# Antibody Fv variants against a bacterial DUF2853 family protein

The target, a DUF2853 family protein: MSKFDEKLATYEAALKKIDSKADMDLLRKVTKGLGPSIYNNDSNKVACSQKSEMERLVKNFCVKKLGVDQAAGEKAAAEVCAQYTERSKHRPVFYYLVVKNLGKESVYA

The starting Fv, numbered sequentially along each chain: VH: QITLKESGPTLVKPTQTLTLTCTFSGFSLDSIFEAVSWIRQPPGKALEWLASIWLKDNKNYNPSLKSRLTVTKDTSKNQVVLTMTNMDPVDTATYYCAREYDSRLDYWGQGTLVTVSS VL: DIQMTQSPSSLSTSVGDRVTITCRASQDVRNFLAWYQQKPGKAPKLLIYDATSLQSGVASRFSGSGSGTDFTFTISSLQPEDVATYFCQQSFDDPLTFGQGTKLEIK

Co-folded model of the target and the binder:
Amino acid sequence: MSKFDEKLATYEAALKKIDSKADMDLLRKVTKGLGPSIYNNDSNKVACSQKSEMERLVKNFCVKKLGVDQAAGEKAAAEVCAQYTERSKHRPVFYYLVVKNLGKESVYA
Amino acid sequence: QITLKESGPTLVKPTQTLTLTCTFSGFSLDSIFEAVSWIRQPPGKALEWLASIWLKDNKNYNPSLKSRLTVTKDTSKNQVVLTMTNMDPVDTATYYCAREYDSRLDYWGQGTLVTVSS
Amino acid sequence: DIQMTQSPSSLSTSVGDRVTITCRASQDVRNFLAWYQQKPGKAPKLLIYDATSLQSGVASRFSGSGSGTDFTFTISSLQPEDVATYFCQQSFDDPLTFGQGTKLEIK
Repeated sequence: MSKFDEKLATYEAALKKIDSKADMDLLRKVTKGLGPSIYNNDSNKVACSQKSEMERLVKNFCVKKLGVDQAAGEKAAAEVCAQYTERSKHRPVFYYLVVKNLGKESVYA
Repeated sequence: QITLKESGPTLVKPTQTLTLTCTFSGFSLDSIFEAVSWIRQPPGKALEWLASIWLKDNKNYNPSLKSRLTVTKDTSKNQVVLTMTNMDPVDTATYYCAREYDSRLDYWGQGTLVTVSS
Repeated sequence: DIQMTQSPSSLSTSVGDRVTITCRASQDVRNFLAWYQQKPGKAPKLLIYDATSLQSGVASRFSGSGSGTDFTFTISSLQPEDVATYFCQQSFDDPLTFGQGTKLEIK
């Protein structure tokens, strides 16, 4: 089993606990899009309690990659923080939930 | 000035349910980066985190105690309530509520000692 | 659970001395590390957050360093009012966990 498949299996298990009907093909695409950052503990987690981290996520993912305005990105991130309650969250799972919240699956088509 | 104060019983019998109220002022849980957290300290021992509750009513519980803990809030009264079931003498501790902001516990109540004894 | 191990468990030194306390996390907590001071019968007081940042209103003789698993807390010149127990705490993952404490005394 590749390192990617091991990581993806971890993310699939975490996402299933949150959404039993989750789209695992979309999760795979989101995970792939994060590239080698998934193998680094500094970059593979999201902390909702940290302002600077959430501001970067909104700017660099919601606005730049998904193409929404800052207010929409902030709202989506906050809703996902309430939905995914662990303090230390898997970044691919968090990003998947943001994509679903914003209806931006087409970015990964 | 941010303050927090714990209130509730100081003596509880084994098997009873403990209910503690945190009354706070100077903030109102109106940021997603704010929480009220409960922490306890048995006499002479390390601090143990119990639970946190956030603006959008999301909650975190210490996994070892999760089946015994409930945390709720009433933002109109600036109160957070902790309930802990099936108390045992090993639960004797000083119980604190604290503000968590931007990943830090920056303001603490004075604490209340809860003794669990027959 | 992420275990936080402090060293030393107690320390006795002189006013004006440099004090160093270490904290090791059982796994990587990035910079999600805080240091607290606790005096007998009192609640903890936050001194350092994000491993290195000084909390507002805290004296500049206190500092923190490190990231990942190994962290150091320093008092550059010990003052009489610094007699207390000092704790580290990680906020990276649940449960939030604290070190067992370092009791600091003056000779």

All structures and binding effects described here come from computation rather than measurement.

1. Does VL F32I raise, lower or preserve binding? It raises predicted binding greatly, and this mutant becomes the parent for further edits. Phenylalanine rests against target A47 and Q50, whereas isoleucine touches only Q50. VH Y101 and D102 also lose contacts with target K51. A smaller side chain may fit more easily here, but the contacts alone do not explain the gain.

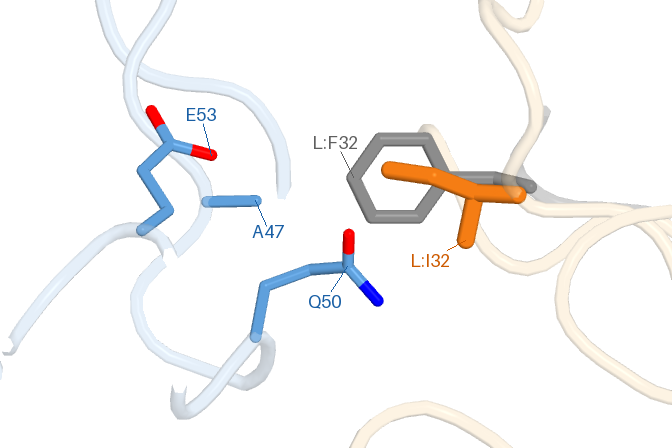
VL F32I beside target A47, Q50 and E53, with the old side chain gray, the new one orange and target residues blue. Only one of the repeated predictions is pictured each time, with dashes for its possible hydrogen bonds; a bond that most other predictions lack is treated as absent in the text.

2. Is VL D94T a gain, a loss or neutral? A predicted loss, so the parent stays. Aspartate lies against target R87 and forms a salt bridge with it, while neutral threonine only grazes it. New hydrogen bonds elsewhere apparently cannot make up for the missing charge pair and reduced VH packing.

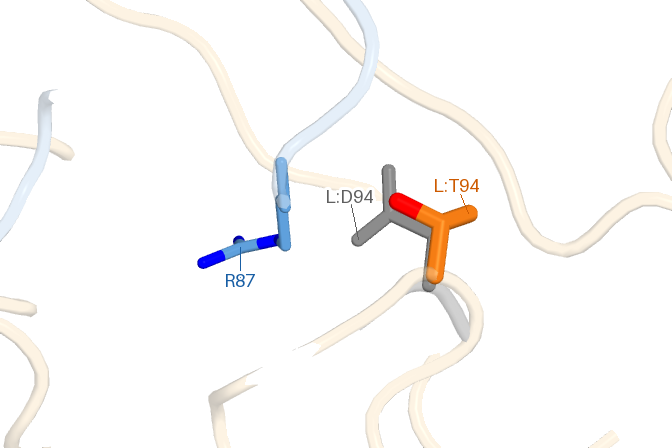
VL D94T beside target R87.

3. What does VH D102H + VL F92K do to binding? It severely impairs modelled binding and is dropped. In the parent, VH D102 hydrogen-bonds to the backbone of target K51, and VL F92 lies against target K45 and S88. The mutant cannot be placed reliably. A lysine near K45 may be repelled, but neither edit is tested alone.

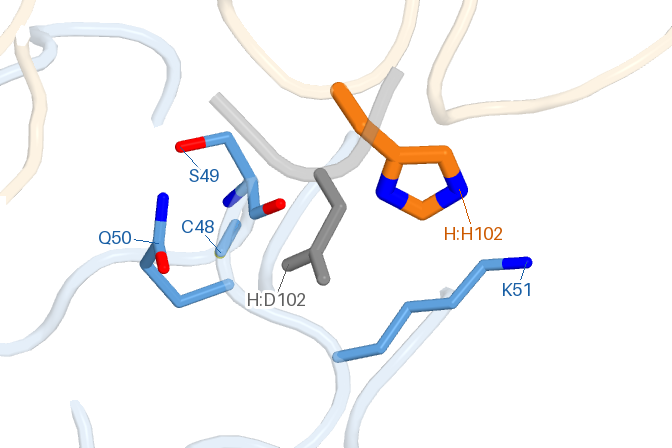
VH D102H beside target C48, S49, Q50 and K51.

4. Tighter or looser after VH N60Y + VL D93F + VL L96E? Much looser, by prediction, and the parent stands. VH N60 normally bonds to the backbone of target T85, while VL D93 and L96 touch target S88 and R87, respectively. All three edits border one target loop, but without a dependable structure the cause remains open.

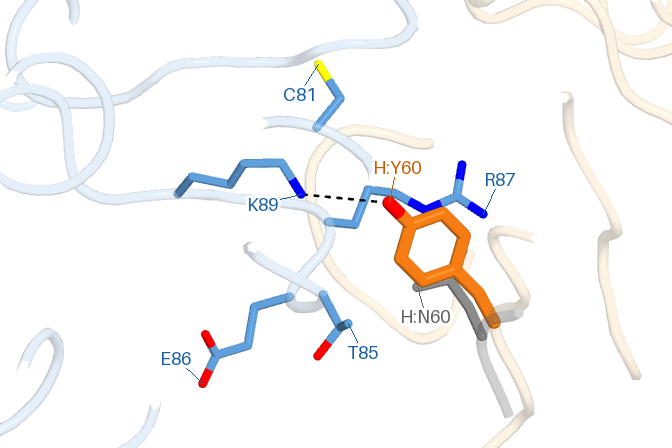
VH N60Y beside target T85, E86 and R87.

5. How does predicted affinity change with VH L55M + VH K56S? It rises, and both edits pass into the parent. Neither residue at VH 55 makes a lasting target contact. At VH 56, serine keeps lysine's contact with target A82 but gives up A78. Nearby, VH N58 gains hydrogen bonds to the backbone of target C81 and A82 and touches T85. Removing the long lysine may let this loop settle, though methionine could also contribute.

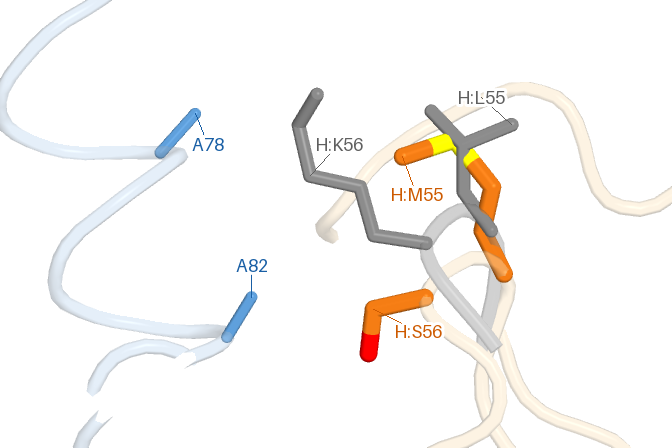
VH L55M + VH K56S beside target A78 and A82.

6. What is the expected binding consequence of VH S103G + VL I32M? Negligible, so neither edit is kept. Glycine retains a backbone hydrogen bond to target S49 but loses serine's bond to its side chain. Methionine reaches target A47 as well as Q50. The changes may offset each other, or each may matter little.

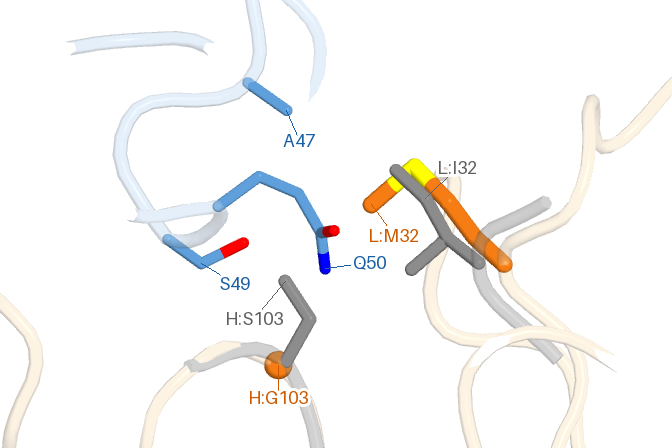
VH S103G + VL I32M beside target A47, S49 and Q50.

7. Does VH F33I + VL N31Q + VL S91Y raise, lower or preserve binding? It lowers predicted binding sharply and is set aside. In the parent, VH F33 spreads across target S49, Q50, K51 and M54, VL N31 bonds to Q50, and VL S91 skims target S49 and R87. Losing the broad ring or crowding the serine's space could be responsible, but the mutant's placement is uncertain.

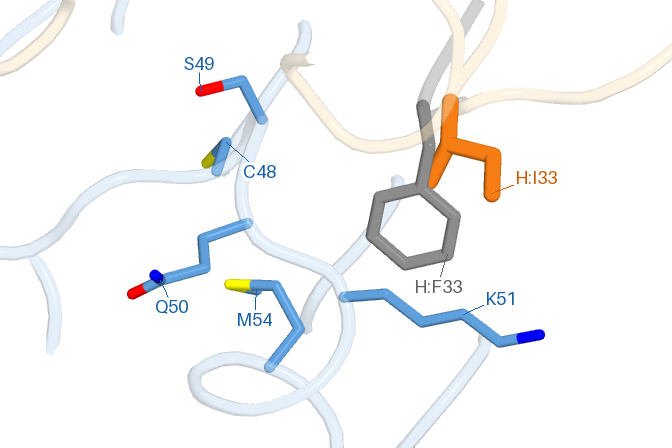
VH F33I, overlaid on the parent's pose, beside target S49, Q50, K51 and M54.

8. Is VL I32W + VL D93F + VL L96E a gain, a loss or neutral? A large predicted loss, leaving the parent in place. The original residues touch target Q50, S88 and R87, respectively, and no reliable arrangement emerges for their replacements. Two edits recur from mutant 4, which casts suspicion on that pair, although tryptophan may also be too bulky.

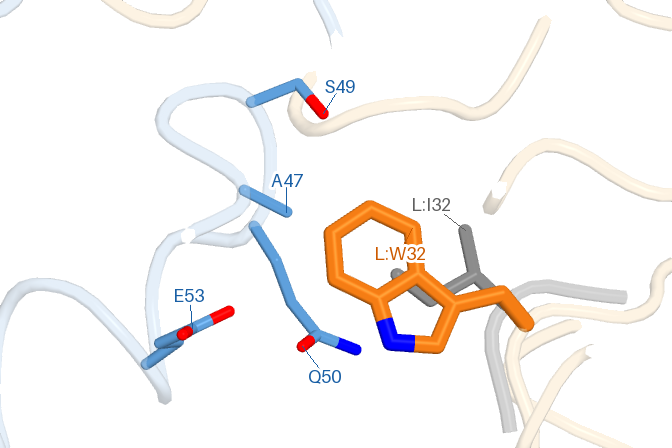
VL I32W, overlaid on the parent's pose, beside target A47, S49, Q50 and E53.

9. What does VH S56G + VL F92L + VL D93Y do to binding? It greatly weakens computed binding and is not kept. Glycine loses contact with target A82, and VH N58 loses its hydrogen bond there. Leucine gives up phenylalanine's packing against target K45 and only brushes A47, R87 and S88. Tyrosine maintains the contact with target S88, so the other two edits look likelier causes.

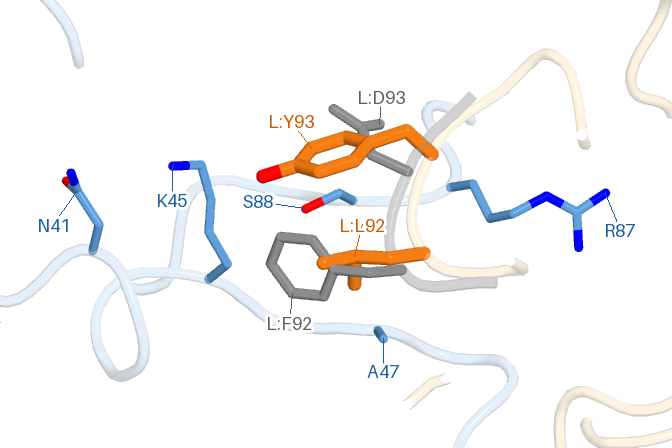
VL F92L + VL D93Y beside target K45, A47, R87 and S88.

10. Tighter or looser after VH S56L + VL D50S + VL D93Y? Tighter, by prediction, and this becomes the parent. Leucine spans target A78 and A82, a small nonpolar helix patch where serine reached only A82. VL S50 drops a faint contact with target Q50, VL Y93 stays against target S88, and VL F92 adds target A47. Better hydrophobic packing may outweigh the loss of VH N58's hydrogen bonds, but no single edit can take the credit.

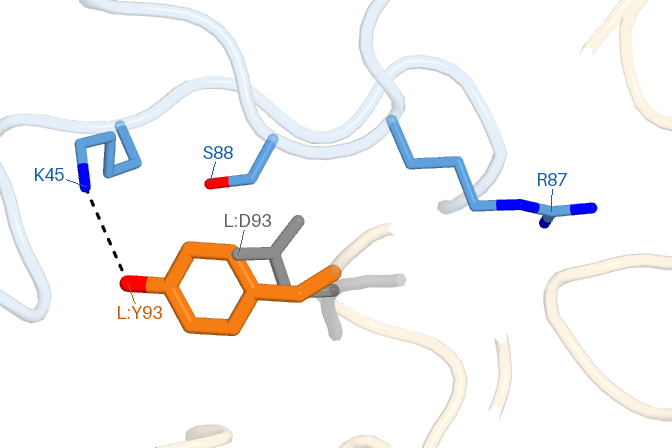
VL D93Y beside target K45, R87 and S88.

11. How does predicted affinity respond to VH Y101F? It holds steady, and the parent keeps tyrosine. That residue only grazes target K51, and phenylalanine makes no persistent contact, so the hydroxyl appears to contribute little in this parent.

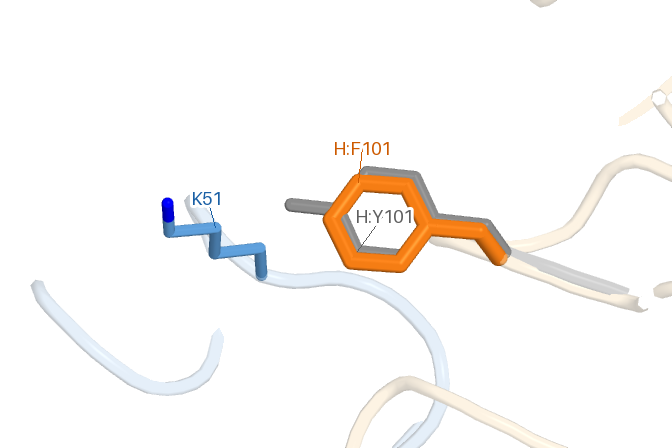
VH Y101F beside target K51.

12. Which word describes modelled binding after VH N60Y alone? Decline, so asparagine stays. Tyrosine lies against target T85 and E86 but loses the hydrogen bond to the T85 backbone, and VH S52 loses its bond to target R87. Added bulk seems a poor substitute for these polar contacts.

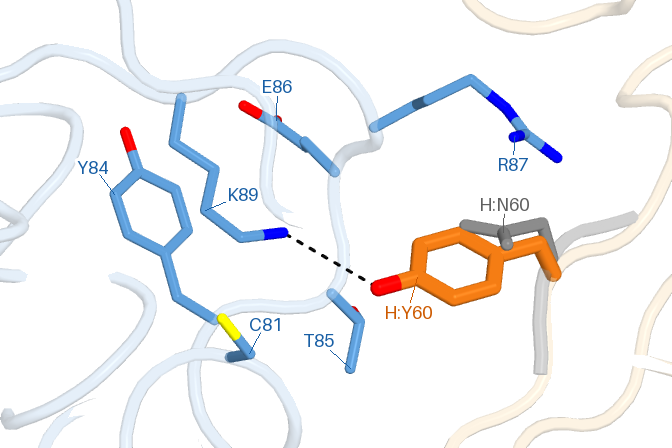
VH N60Y beside target Y84, T85, E86 and R87.

13. Does VH N60S + VH D102N raise, lower or preserve binding? It lowers predicted binding, and both edits are dropped. Serine, probably too short, misses the target T85 backbone. VH N102 keeps the bond to the target K51 backbone but removes a negative charge near that lysine, and VH S103 loses its bond to the target S49 backbone. Either edit could be responsible.

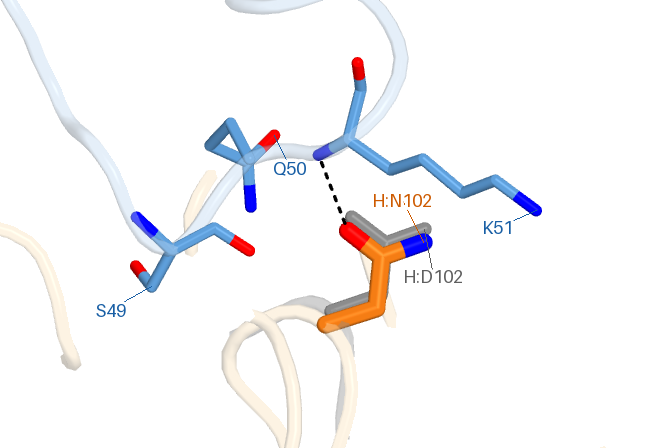
VH D102N beside target S49, Q50 and K51.

14. Is VH I32T + VL L96Q a gain, a loss or neutral? A computed loss, so the parent remains. Threonine keeps contact with target A78, adds C81 and bonds to the C48 backbone. Glutamine, like leucine, lies against target R87. However, VH F33 loses target Q50 and M54, and VH S52 no longer bonds to R87, suggesting that the more polar pair unsettles neighboring contacts.

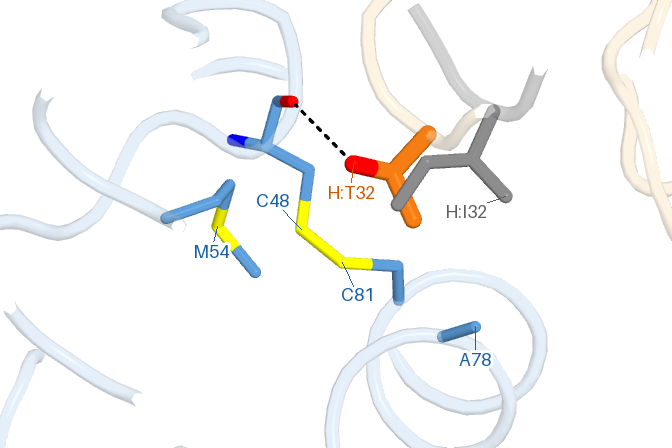
VH I32T beside target C48, M54, A78 and C81.

15. What does VH F33D + VH Y101W + VL N31Y do to binding? It strongly impairs predicted binding and is discarded. Aspartate forms a salt bridge with target K51, tryptophan presses against that lysine, and tyrosine bonds to target Q50. Yet VH F33's packing against target Q50 and M54 is gone. As in mutant 7, losing the ring is a plausible but unisolated cause.

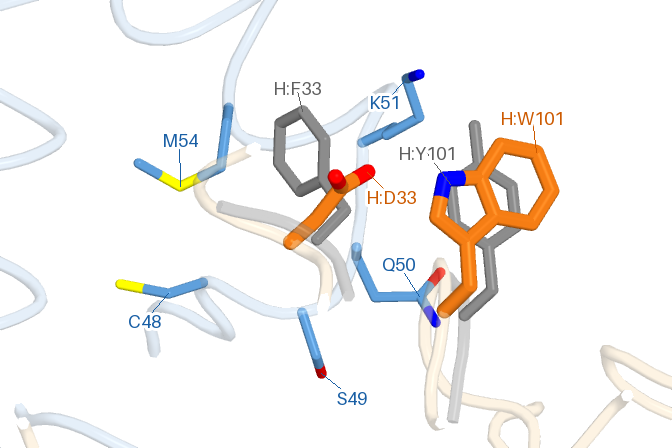
VH F33D + VH Y101W beside target S49, Q50, K51 and M54.

16. Tighter or looser after VH W54E + VH D102E + VL L96E? Far looser in the model, so the parent is unchanged. VH E54 loses tryptophan's contact with target S49, while VH E102 adds contacts at target Q50 and K51. VL E96 forms a salt bridge with target R87, but VH S52, VH S103 and VL R30 lose hydrogen bonds. Since R87 already has acidic partners, another may not repay the lost packing and bonds.

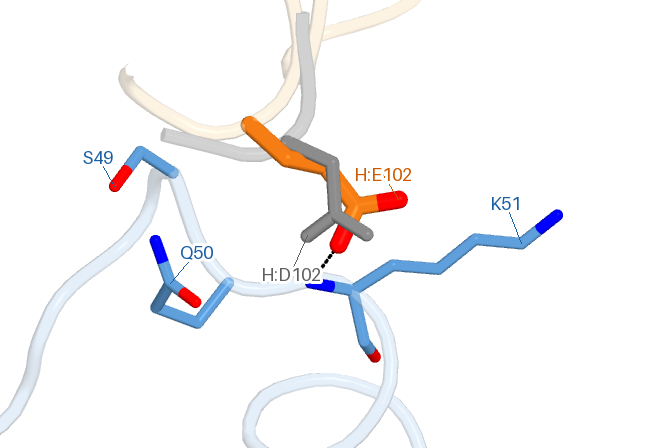
VH D102E beside target S49, Q50 and K51.

17. How does predicted affinity change with VH L56I? It falls, and leucine stays. Isoleucine touches target A82 but no longer A78. The two side chains are equal in size, so shape probably matters: branching nearer the backbone may keep isoleucine from covering both alanines.

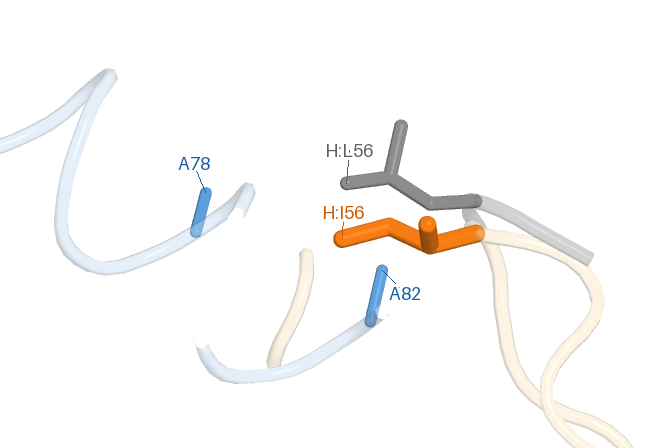
VH L56I beside target A78 and A82.

The best design is mutant 10, with far better predicted binding than the start. It carries VH L55M + VH K56L + VL F32I + VL D50S + VL D93Y.

Its sequence: VH: QITLKESGPTLVKPTQTLTLTCTFSGFSLDSIFEAVSWIRQPPGKALEWLASIWMLDNKNYNPSLKSRLTVTKDTSKNQVVLTMTNMDPVDTATYYCAREYDSRLDYWGQGTLVTVSS VL: DIQMTQSPSSLSTSVGDRVTITCRASQDVRNILAWYQQKPGKAPKLLIYSATSLQSGVASRFSGSGSGTDFTFTISSLQPEDVATYFCQQSFYDPLTFGQGTKLEIK

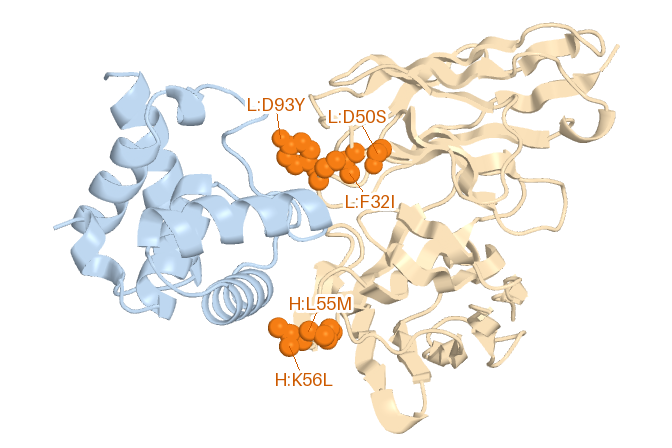
The final complex, with the target pale blue, the binder pale orange and side chains that differ from the start as orange spheres.

Around target R87, the predictions favor acidic partners at VL D94 and VH E100, a hydrogen bond from VH S52, and nonpolar VL L96. Asparagine at VH 60 suits the nearby target T85 backbone. Aromatic rings at VH F33, VH W54 and VL F92 cover the target stretch from K45 to M54, though the evidence for them comes from combined edits. VH D102 and S103 bond to the backbone there, and VL R30 pairs with target D42 and E53. Aliphatic side chains are favored at two sites: isoleucine at VL 32 against target Q50, and leucine at VH 56 across target A78 and A82.

The predictions argue against a bulky ring at VL 32, tyrosine at VH 60, isoleucine at VH 56 and removing the charge at VL 94. More tentatively, they disfavor polar residues at VL 96 and trading aromatic packing for extra salt bridges.